The starting design is a 68-residue minibinder that lays two helices against the bacterial transcriptional regulator MntR.

Target sequence: MTRPPAAHRPDEGVDAEIHAEAHHKTREARRTELVEDYVELIAELIDRDGEARQVEIARRLGVAQPTVAKMLKRLSEDGLVHQRPYRGIFLTEAGHRLAEACHSRHEIVEAFLRAIGVSDAVARHDAEGIEHHVSQETLDAFARHVAAQVN

Starting design: SEEKKKIIDILTKQNRRYFRSAMKNAEVWLKAAEADGDEKEAEKVRARIERIQARQAIVVAILRRLRQ

The two are predicted to dock like this:
Amino acid sequence: MTRPPAAHRPDEGVDAEIHAEAHHKTREARRTELVEDYVELIAELIDRDGEARQVEIARRLGVAQPTVAKMLKRLSEDGLVHQRPYRGIFLTEAGHRLAEACHSRHEIVEAFLRAIGVSDAVARHDAEGIEHHVSQETLDAFARHVAAQVN
Amino acid sequence: SEEKKKIIDILTKQNRRYFRSAMKNAEVWLKAAEADGDEKEAEKVRARIERIQARQAIVVAILRRLRQ
Repeated sequence: MTRPPAAHRPDEGVDAEIHAEAHHKTREARRTELVEDYVELIAELIDRDGEARQVEIARRLGVAQPTVAKMLKRLSEDGLVHQRPYRGIFLTEAGHRLAEACHSRHEIVEAFLRAIGVSDAVARHDAEGIEHHVSQETLDAFARHVAAQVN
Repeated sequence: SEEKKKIIDILTKQNRRYFRSAMKNAEVWLKAAEADGDEKEAEKVRARIERIQARQAIVVAILRRLRQ
């Protein structure tokens, strides 16, 4: 009985472990972004329409209603939302704080982009694309840059 | 002191938005609980409304003092 050579390259196992860790970090970042998108949308719907409903969330996010239902159940278990049958979805105190923190982060990123010369429309669009991925250290630096500018 | 005034204006705007959003969320939640006759949940939401209003009064007072 013949076995393949036991040690092609020790670095192959290290490379696989590095790639697996990168996949875990990417999934965590995507999960965090998704949670933030949901609480922000729920806050927006309540503010603008007076209610947040599963059907409208699904429509706005472009996903199937069963997908939304599964996520809302997770958000409820995480203490970010509260659901009432036939009445809609509401933000807990923690969920509302998260939604407002996300809005504040968007405003900081947008202001920084405008401060370095990006047009208003592009800055708004680009801020939405990157706001979920900016660390607190980077946000603090952005805010300091904006505050240092004298009108 | 112009930088201080600009910072205070930003904080005032952020606080006004926070208060409006928190109150709207709690008010629609309260109406839903009341419509279902869920008095236990309605009372919890009323207590949250009182906390939101108390926080607002404190933050407004602090911001007014800082403007001097």

The binder's first helix runs from target Glu100 and His103, past His96, to Ile46 and Phe90. Around the turn between the helices, binder Asp36, Asp38 and Glu41 gather at target Arg84, with Asp36 also reaching Arg87. The second helix faces target Thr92 and Glu93. All structures and effects described here are computed predictions, assessed at the interface rather than measured.

The first candidate carries p.Glu41Arg, replacing a second-helix glutamate that hydrogen-bonds to target His82 and forms a salt bridge with Arg84. In essence, the mutation pushes predicted binding sharply downward. No reliable placement of the binder emerges, probably because a positive side chain now faces a positive target residue.

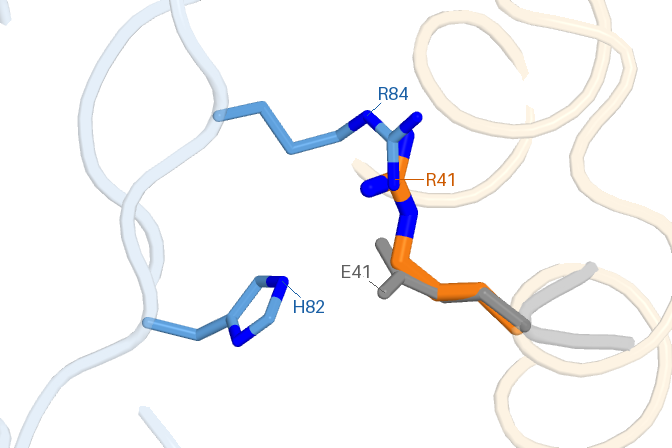
Binder p.Glu41Arg overlaid on the earlier pose beside target His82 and Arg84, with the old side chain gray, the new one orange and target residues blue. These views use one predicted model apiece and draw its polar contacts as dashes; only those that persist from model to model count as bonds in the text.

The mutation p.Lys24Trp alters a first-helix lysine that rests on target Ile46. Applied to this binder, it is predicted to be strongly detrimental to binding. The tryptophan touches target Ile46 and Gly50 and hydrogen-bonds to the Ile46 backbone, but packing is lost between binder Ser21 and target His96, and between binder Asn25 and target Leu91. The bulky ring may gain its contacts by unseating its neighbours.

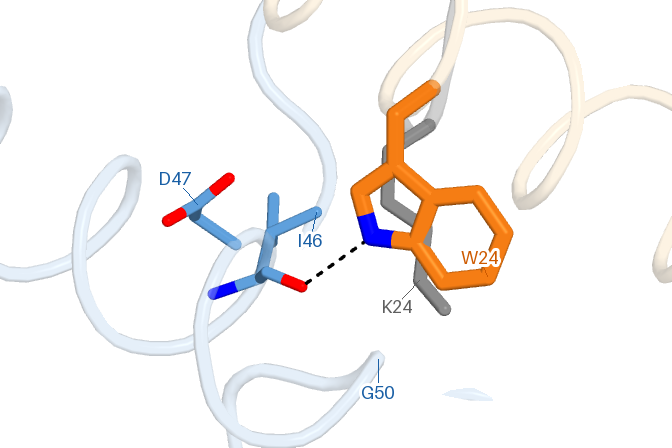
Binder p.Lys24Trp with target Ile46, Asp47 and Gly50.

The pair p.Glu3Asp + p.Lys24Glu shortens a binder residue with no stable target contact and reverses the charge of the lysine on target Ile46. For this variant, predicted affinity falls steeply relative to the running best. The model finds no dependable pose. Repulsion between binder Glu24 and nearby target Asp47 is plausible, although neither mutation is tested alone.

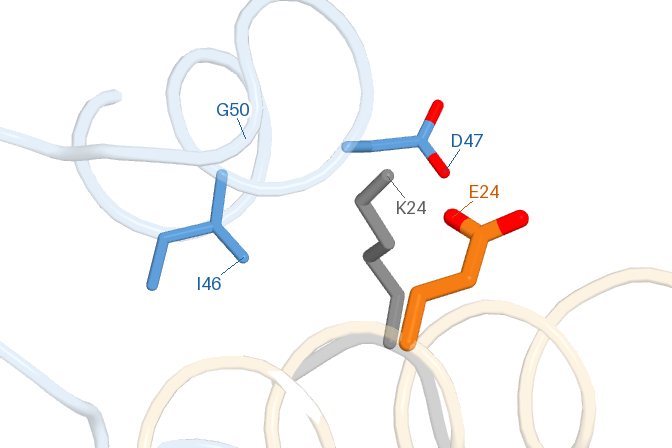
Binder p.Lys24Glu overlaid on the earlier pose, with target Ile46, Asp47 and Gly50.

On the second helix, p.Arg48Trp replaces an arginine that lies against target Thr92 and Glu93 and hydrogen-bonds to the Leu91 backbone. The mutation pushes modelled binding upward, and this candidate becomes the running best. The tryptophan gives up the hydrogen bond but spans target Thr92, Glu93 and His96. Binder Trp29 also reaches target Thr92, while binder Val28 leaves target Gly50. A broad, rigid ring seems to cover this surface better than a flexible chain.

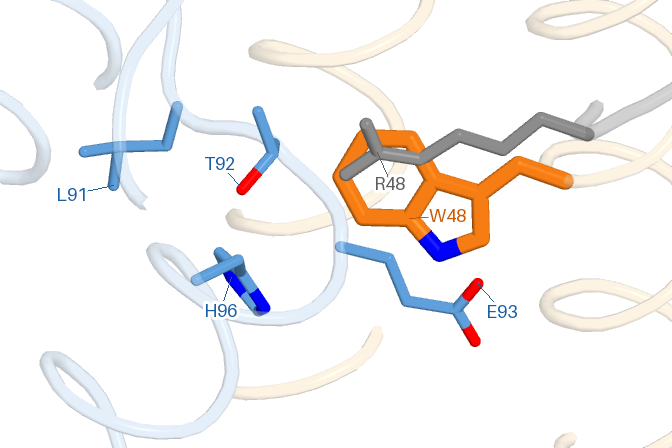
Binder p.Arg48Trp with target Leu91, Thr92, Glu93 and His96.

In this background binder Lys24 touches target Ile46 and hydrogen-bonds to the Asp47 backbone, and p.Lys24Arg exchanges it for another basic residue. The change is predicted to be roughly neutral for binding and is not kept. The arginine hydrogen-bonds to the target Ile46 backbone instead, and binder Asn25 loses its packing on that residue, suggesting a trade of comparable interactions.

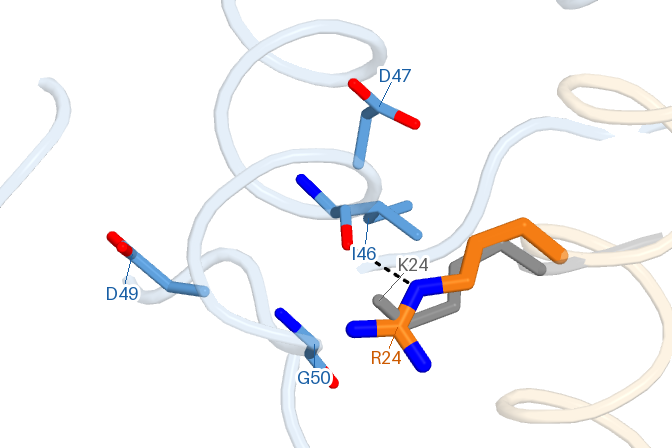
Binder p.Lys24Arg with target Ile46, Asp47, Asp49 and Gly50.

The candidate p.Trp48Arg + p.Gln53Glu replaces the ring on target Thr92, Glu93 and His96, along with a second-helix glutamine that has no regular partner. Its computed affinity falls below that of the running best. Binder Arg48 recovers its bond to the target Leu91 backbone but packs only against Glu93. Given the earlier single mutation at position 48, loss of the ring is the likelier cause.

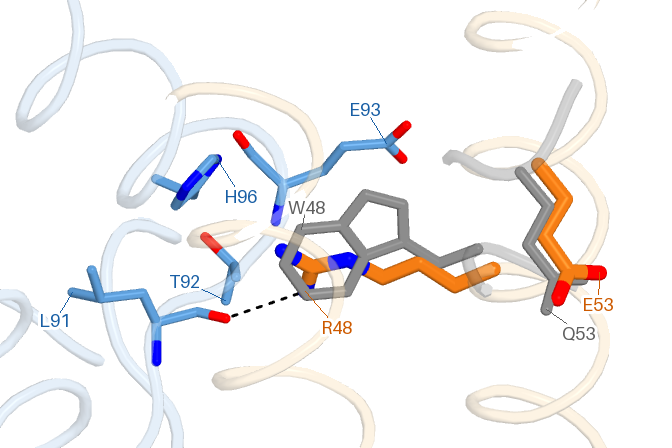
Binder p.Trp48Arg + p.Gln53Glu with target Leu91, Thr92, Glu93 and His96.

On the first helix, p.Arg17Tyr changes an arginine that forms a salt bridge with target Glu100 and both touches and hydrogen-bonds to His103. Predicted binding moves essentially nowhere, and the running best stands. The tyrosine lies against both target residues. Binder Ser21 loses its hydrogen bond to target Glu100, but binder Arg55 takes up a salt bridge there, which may compensate.

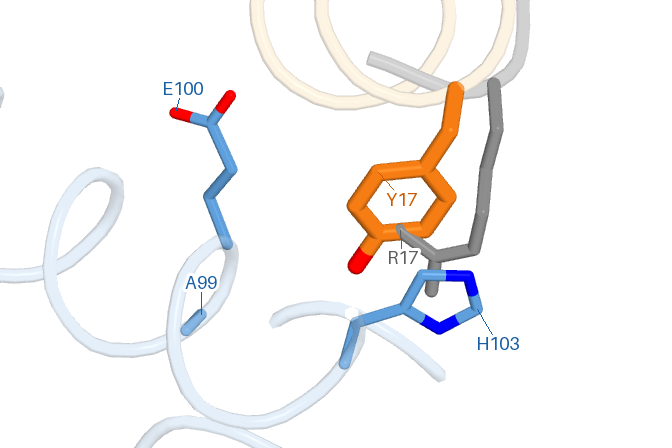
Binder p.Arg17Tyr with target Ala99, Glu100 and His103.

With p.Asp38Leu + p.Glu41Phe, hydrophobic residues replace two binder acids paired with target Arg84, the second also bonded to His82. Together they are predicted to be highly detrimental to binding. No convincing complex is found, consistent with this basic patch needing charged partners that nonpolar bulk cannot replace.

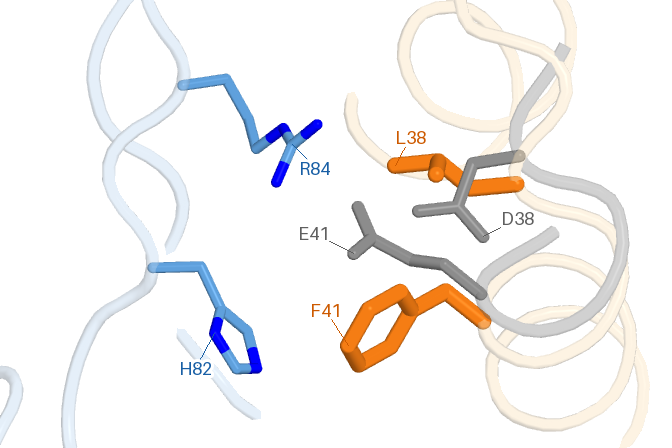
Binder p.Asp38Leu + p.Glu41Phe with target His82 and Arg84.

The mutation p.Trp48Thr puts a small polar residue where the ring covers target Thr92, Glu93 and His96. For this variant, expected affinity falls relative to the running best. Threonine reaches only target Glu93, supporting the inference that coverage matters at this position.

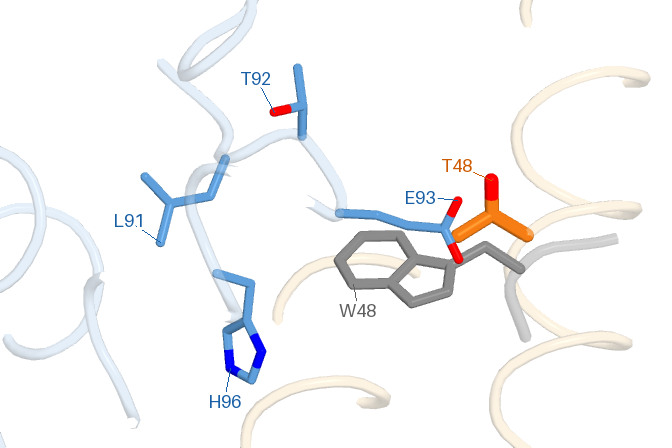
Binder p.Trp48Thr with target Leu91, Thr92, Glu93 and His96.

The candidate p.Arg17Lys + p.Ser21Pro + p.Ala22Gln + p.Ala32Ser alters the binder's first helix. On the target, the arginine engages Glu100 and His103, the serine hydrogen-bonds to His96 and Glu100, the first alanine bonds through its backbone to His96, and the second rests on Arg87 and Phe90. The set pushes predicted binding far downward. No trustworthy pose remains. Proline, which lacks the amide hydrogen used in helical bonding, is a natural suspect, but its effect is not isolated.

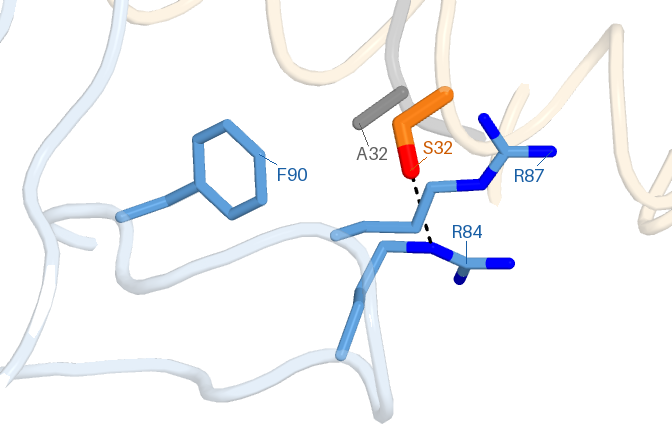
Binder p.Ala32Ser with target Arg84, Arg87 and Phe90.

In p.Arg17Met + p.Trp48Phe, the arginine at target Glu100 and His103 changes together with the tryptophan at target Thr92, Glu93 and His96. Applied to this binder, the pair is predicted to be severely detrimental to binding. The phenylalanine keeps the same partners, whereas the methionine retains only packing on target His103, and binder Ser21 loses its bond to target Glu100. Lost polar interactions and a smaller ring may both contribute, but the contacts do not fully explain so large a drop.

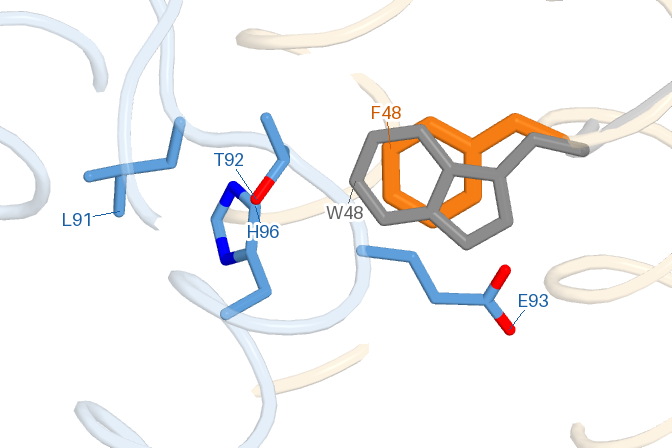
Binder p.Trp48Phe with target Leu91, Thr92, Glu93 and His96.

The next candidate combines p.Asn25Trp + p.Ala35Trp + p.Glu41Leu + p.Trp48Gln. The asparagine sits against target Ile46 and Leu91 and bonds to the Leu91 backbone, while the alanine grazes target Arg87. The glutamate holds target His82 and Arg84, and the tryptophan covers target Thr92, Glu93 and His96. Modelled affinity falls far below that of the running best. The binder cannot be placed reliably, perhaps because crowding at position 25 compounds the loss of a salt bridge and a ring.

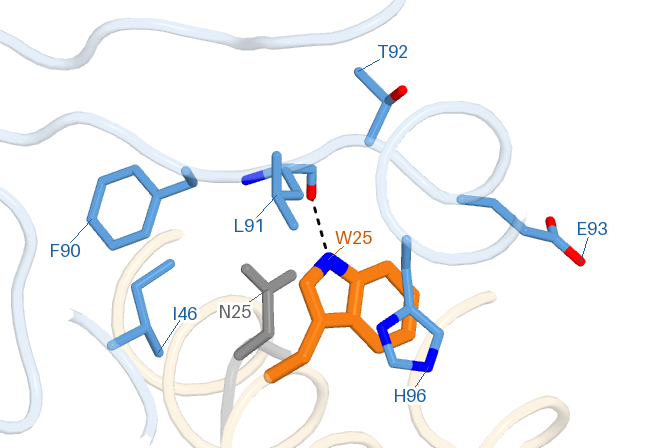
Binder p.Asn25Trp with target Ile46, Phe90, Leu91, Thr92, Glu93 and His96.

The first-helix pair p.Lys5Gln + p.Tyr18Asn changes a lysine with no lasting contact and a tyrosine lying on target His96 and Glu100. It pushes computed binding upward, and both mutations join the running best. Binder Asn18 touches only target Glu100, while binder Ala22 and Asn25 settle against target His96. Target Glu100 gains a salt bridge with binder Arg55 and loses its bonds to binder Arg17 and Ser21. The smaller residue may let the helix sit closer, though a contribution from binder Gln5 cannot be excluded.

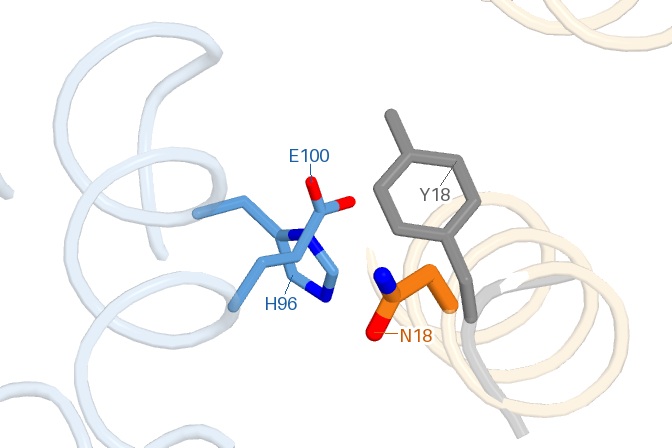
Binder p.Tyr18Asn with target His96 and Glu100.

In p.Lys6Glu + p.Arg20Lys + p.Val28Leu + p.Ala33Lys, the original lysine has no steady partner, the arginine and alanine brush target Asp47 and Arg84 respectively, and the valine rests on target Phe90. The combination is predicted to be detrimental to binding. The binder adopts a different pose, with its Glu6 at target Ala141 and Arg144 and its Leu28 on target Ile18, His19 and Ala22. These contacts apparently fail to make up for the former arrangement, and no single mutation can be blamed.

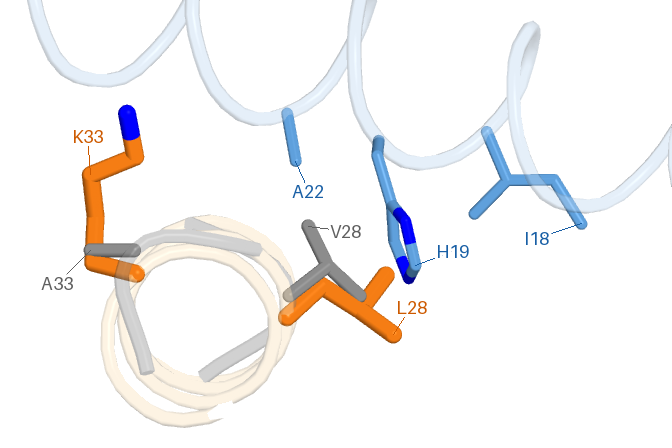
Binder p.Val28Leu + p.Ala33Lys with target Ile18, His19 and Ala22, the earlier binder overlaid on the new pose.

The candidate p.Glu2Arg + p.Lys6Gly + p.Ile10Met + p.Arg17Tyr alters the binder's amino-terminal stretch. The glutamate skims target Val150 and Asn151, the lysine and isoleucine lack stable contacts, and the arginine touches and hydrogen-bonds to target His103. For this variant, predicted affinity rises, and all four mutations are carried forward. Binder Arg2 lies on target Val150, binder Met10 on target Ala143 and Ala147, and binder Tyr17 on target His103. Binder Gly6 just reaches target Ala147, which binder Glu3 leaves. Since p.Arg17Tyr alone is neutral in an earlier background, the added packing on nonpolar target residues is the likelier source of the gain.

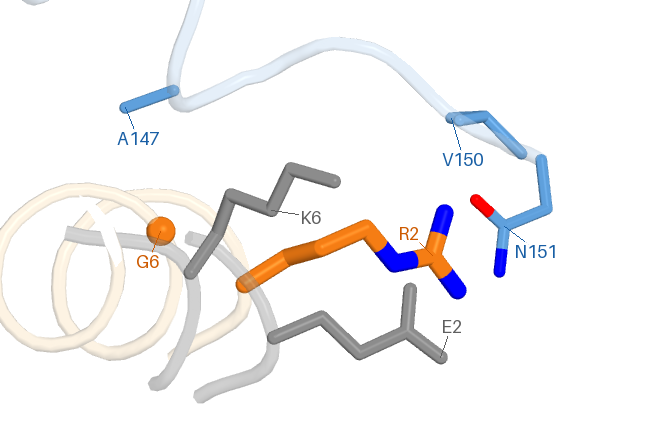
Binder p.Glu2Arg + p.Lys6Gly with target Ala147, Val150 and Asn151.

With p.Glu3Arg + p.Trp29Glu, a glutamate touching target Arg144 turns positive, and a tryptophan on target His82, Phe90 and Thr92 turns acidic. The pair pushes expected binding steeply downward. No credible pose is obtained, which could reflect lost aromatic packing, repulsion at target Arg144, or both.

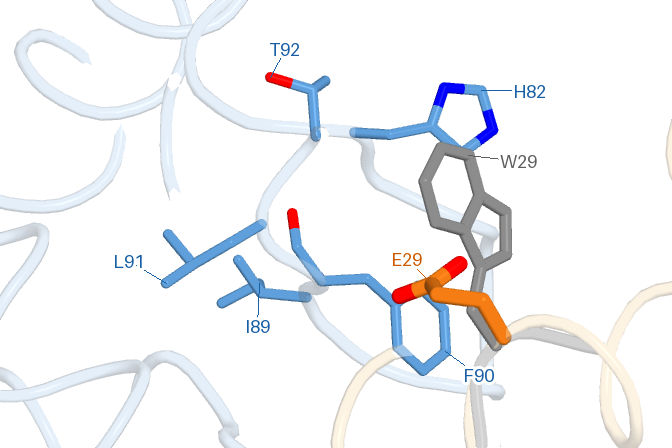
Binder p.Trp29Glu overlaid on the earlier pose, with target His82, Ile89, Phe90, Leu91 and Thr92.

The mutation p.Lys24Arg recurs in the current background, where the lysine leans on target Ile46. It is again predicted to be about neutral for binding and is not retained. Arginine makes the same contact, so the two long basic side chains appear interchangeable here.

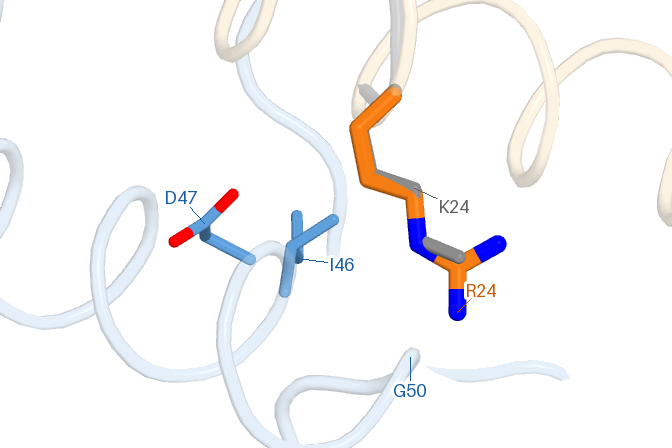
Binder p.Lys24Arg with target Ile46, Asp47 and Gly50.

The best design overall carries p.Glu2Arg + p.Lys5Gln + p.Lys6Gly + p.Ile10Met + p.Arg17Tyr + p.Tyr18Asn + p.Arg48Trp. Its interface is modelled with confidence, and it is predicted to bind far better than the starting design.

Final design: SREKQGIIDMLTKQNRYNFRSAMKNAEVWLKAAEADGDEKEAEKVRAWIERIQARQAIVVAILRRLRQ

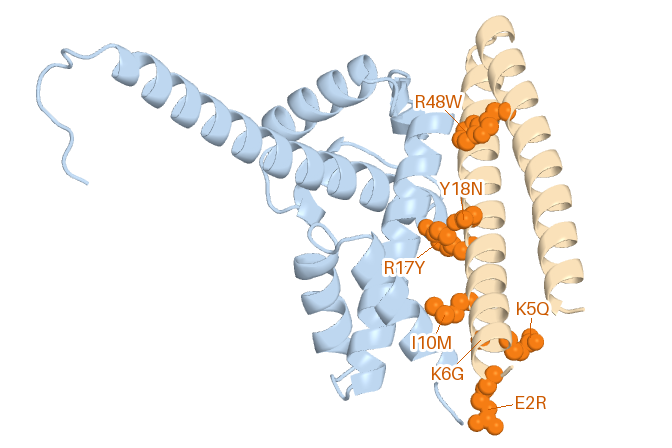
The final complex, with the target pale blue, the binder pale orange and side chains that differ from the start as orange spheres.

Against MntR, the predictions favor a binder that keeps acids at positions 36, 38 and 41, facing target Arg84 and Arg87. They favor tryptophans at binder positions 29 and 48, covering the target from His82 and Phe90 to His96; at 48, arginine and threonine both do less well. Compact residues at binder positions 18, 21, 22 and 25 appear to suit the surface around target His96 and Glu100. Binder position 17 accepts arginine or tyrosine, and position 24 lysine or arginine. Long side chains at binder positions 2 and 10 extend the interface to target Ala143, Ala147 and Val150, although the evidence for them, as for the compact residues, comes from combined mutations. The predictions argue against a positive charge at binder position 41 and tryptophan at 24. Less directly, they discourage hydrophobic replacements in the acidic cluster, acids at 24 or 29, and proline within the first helix.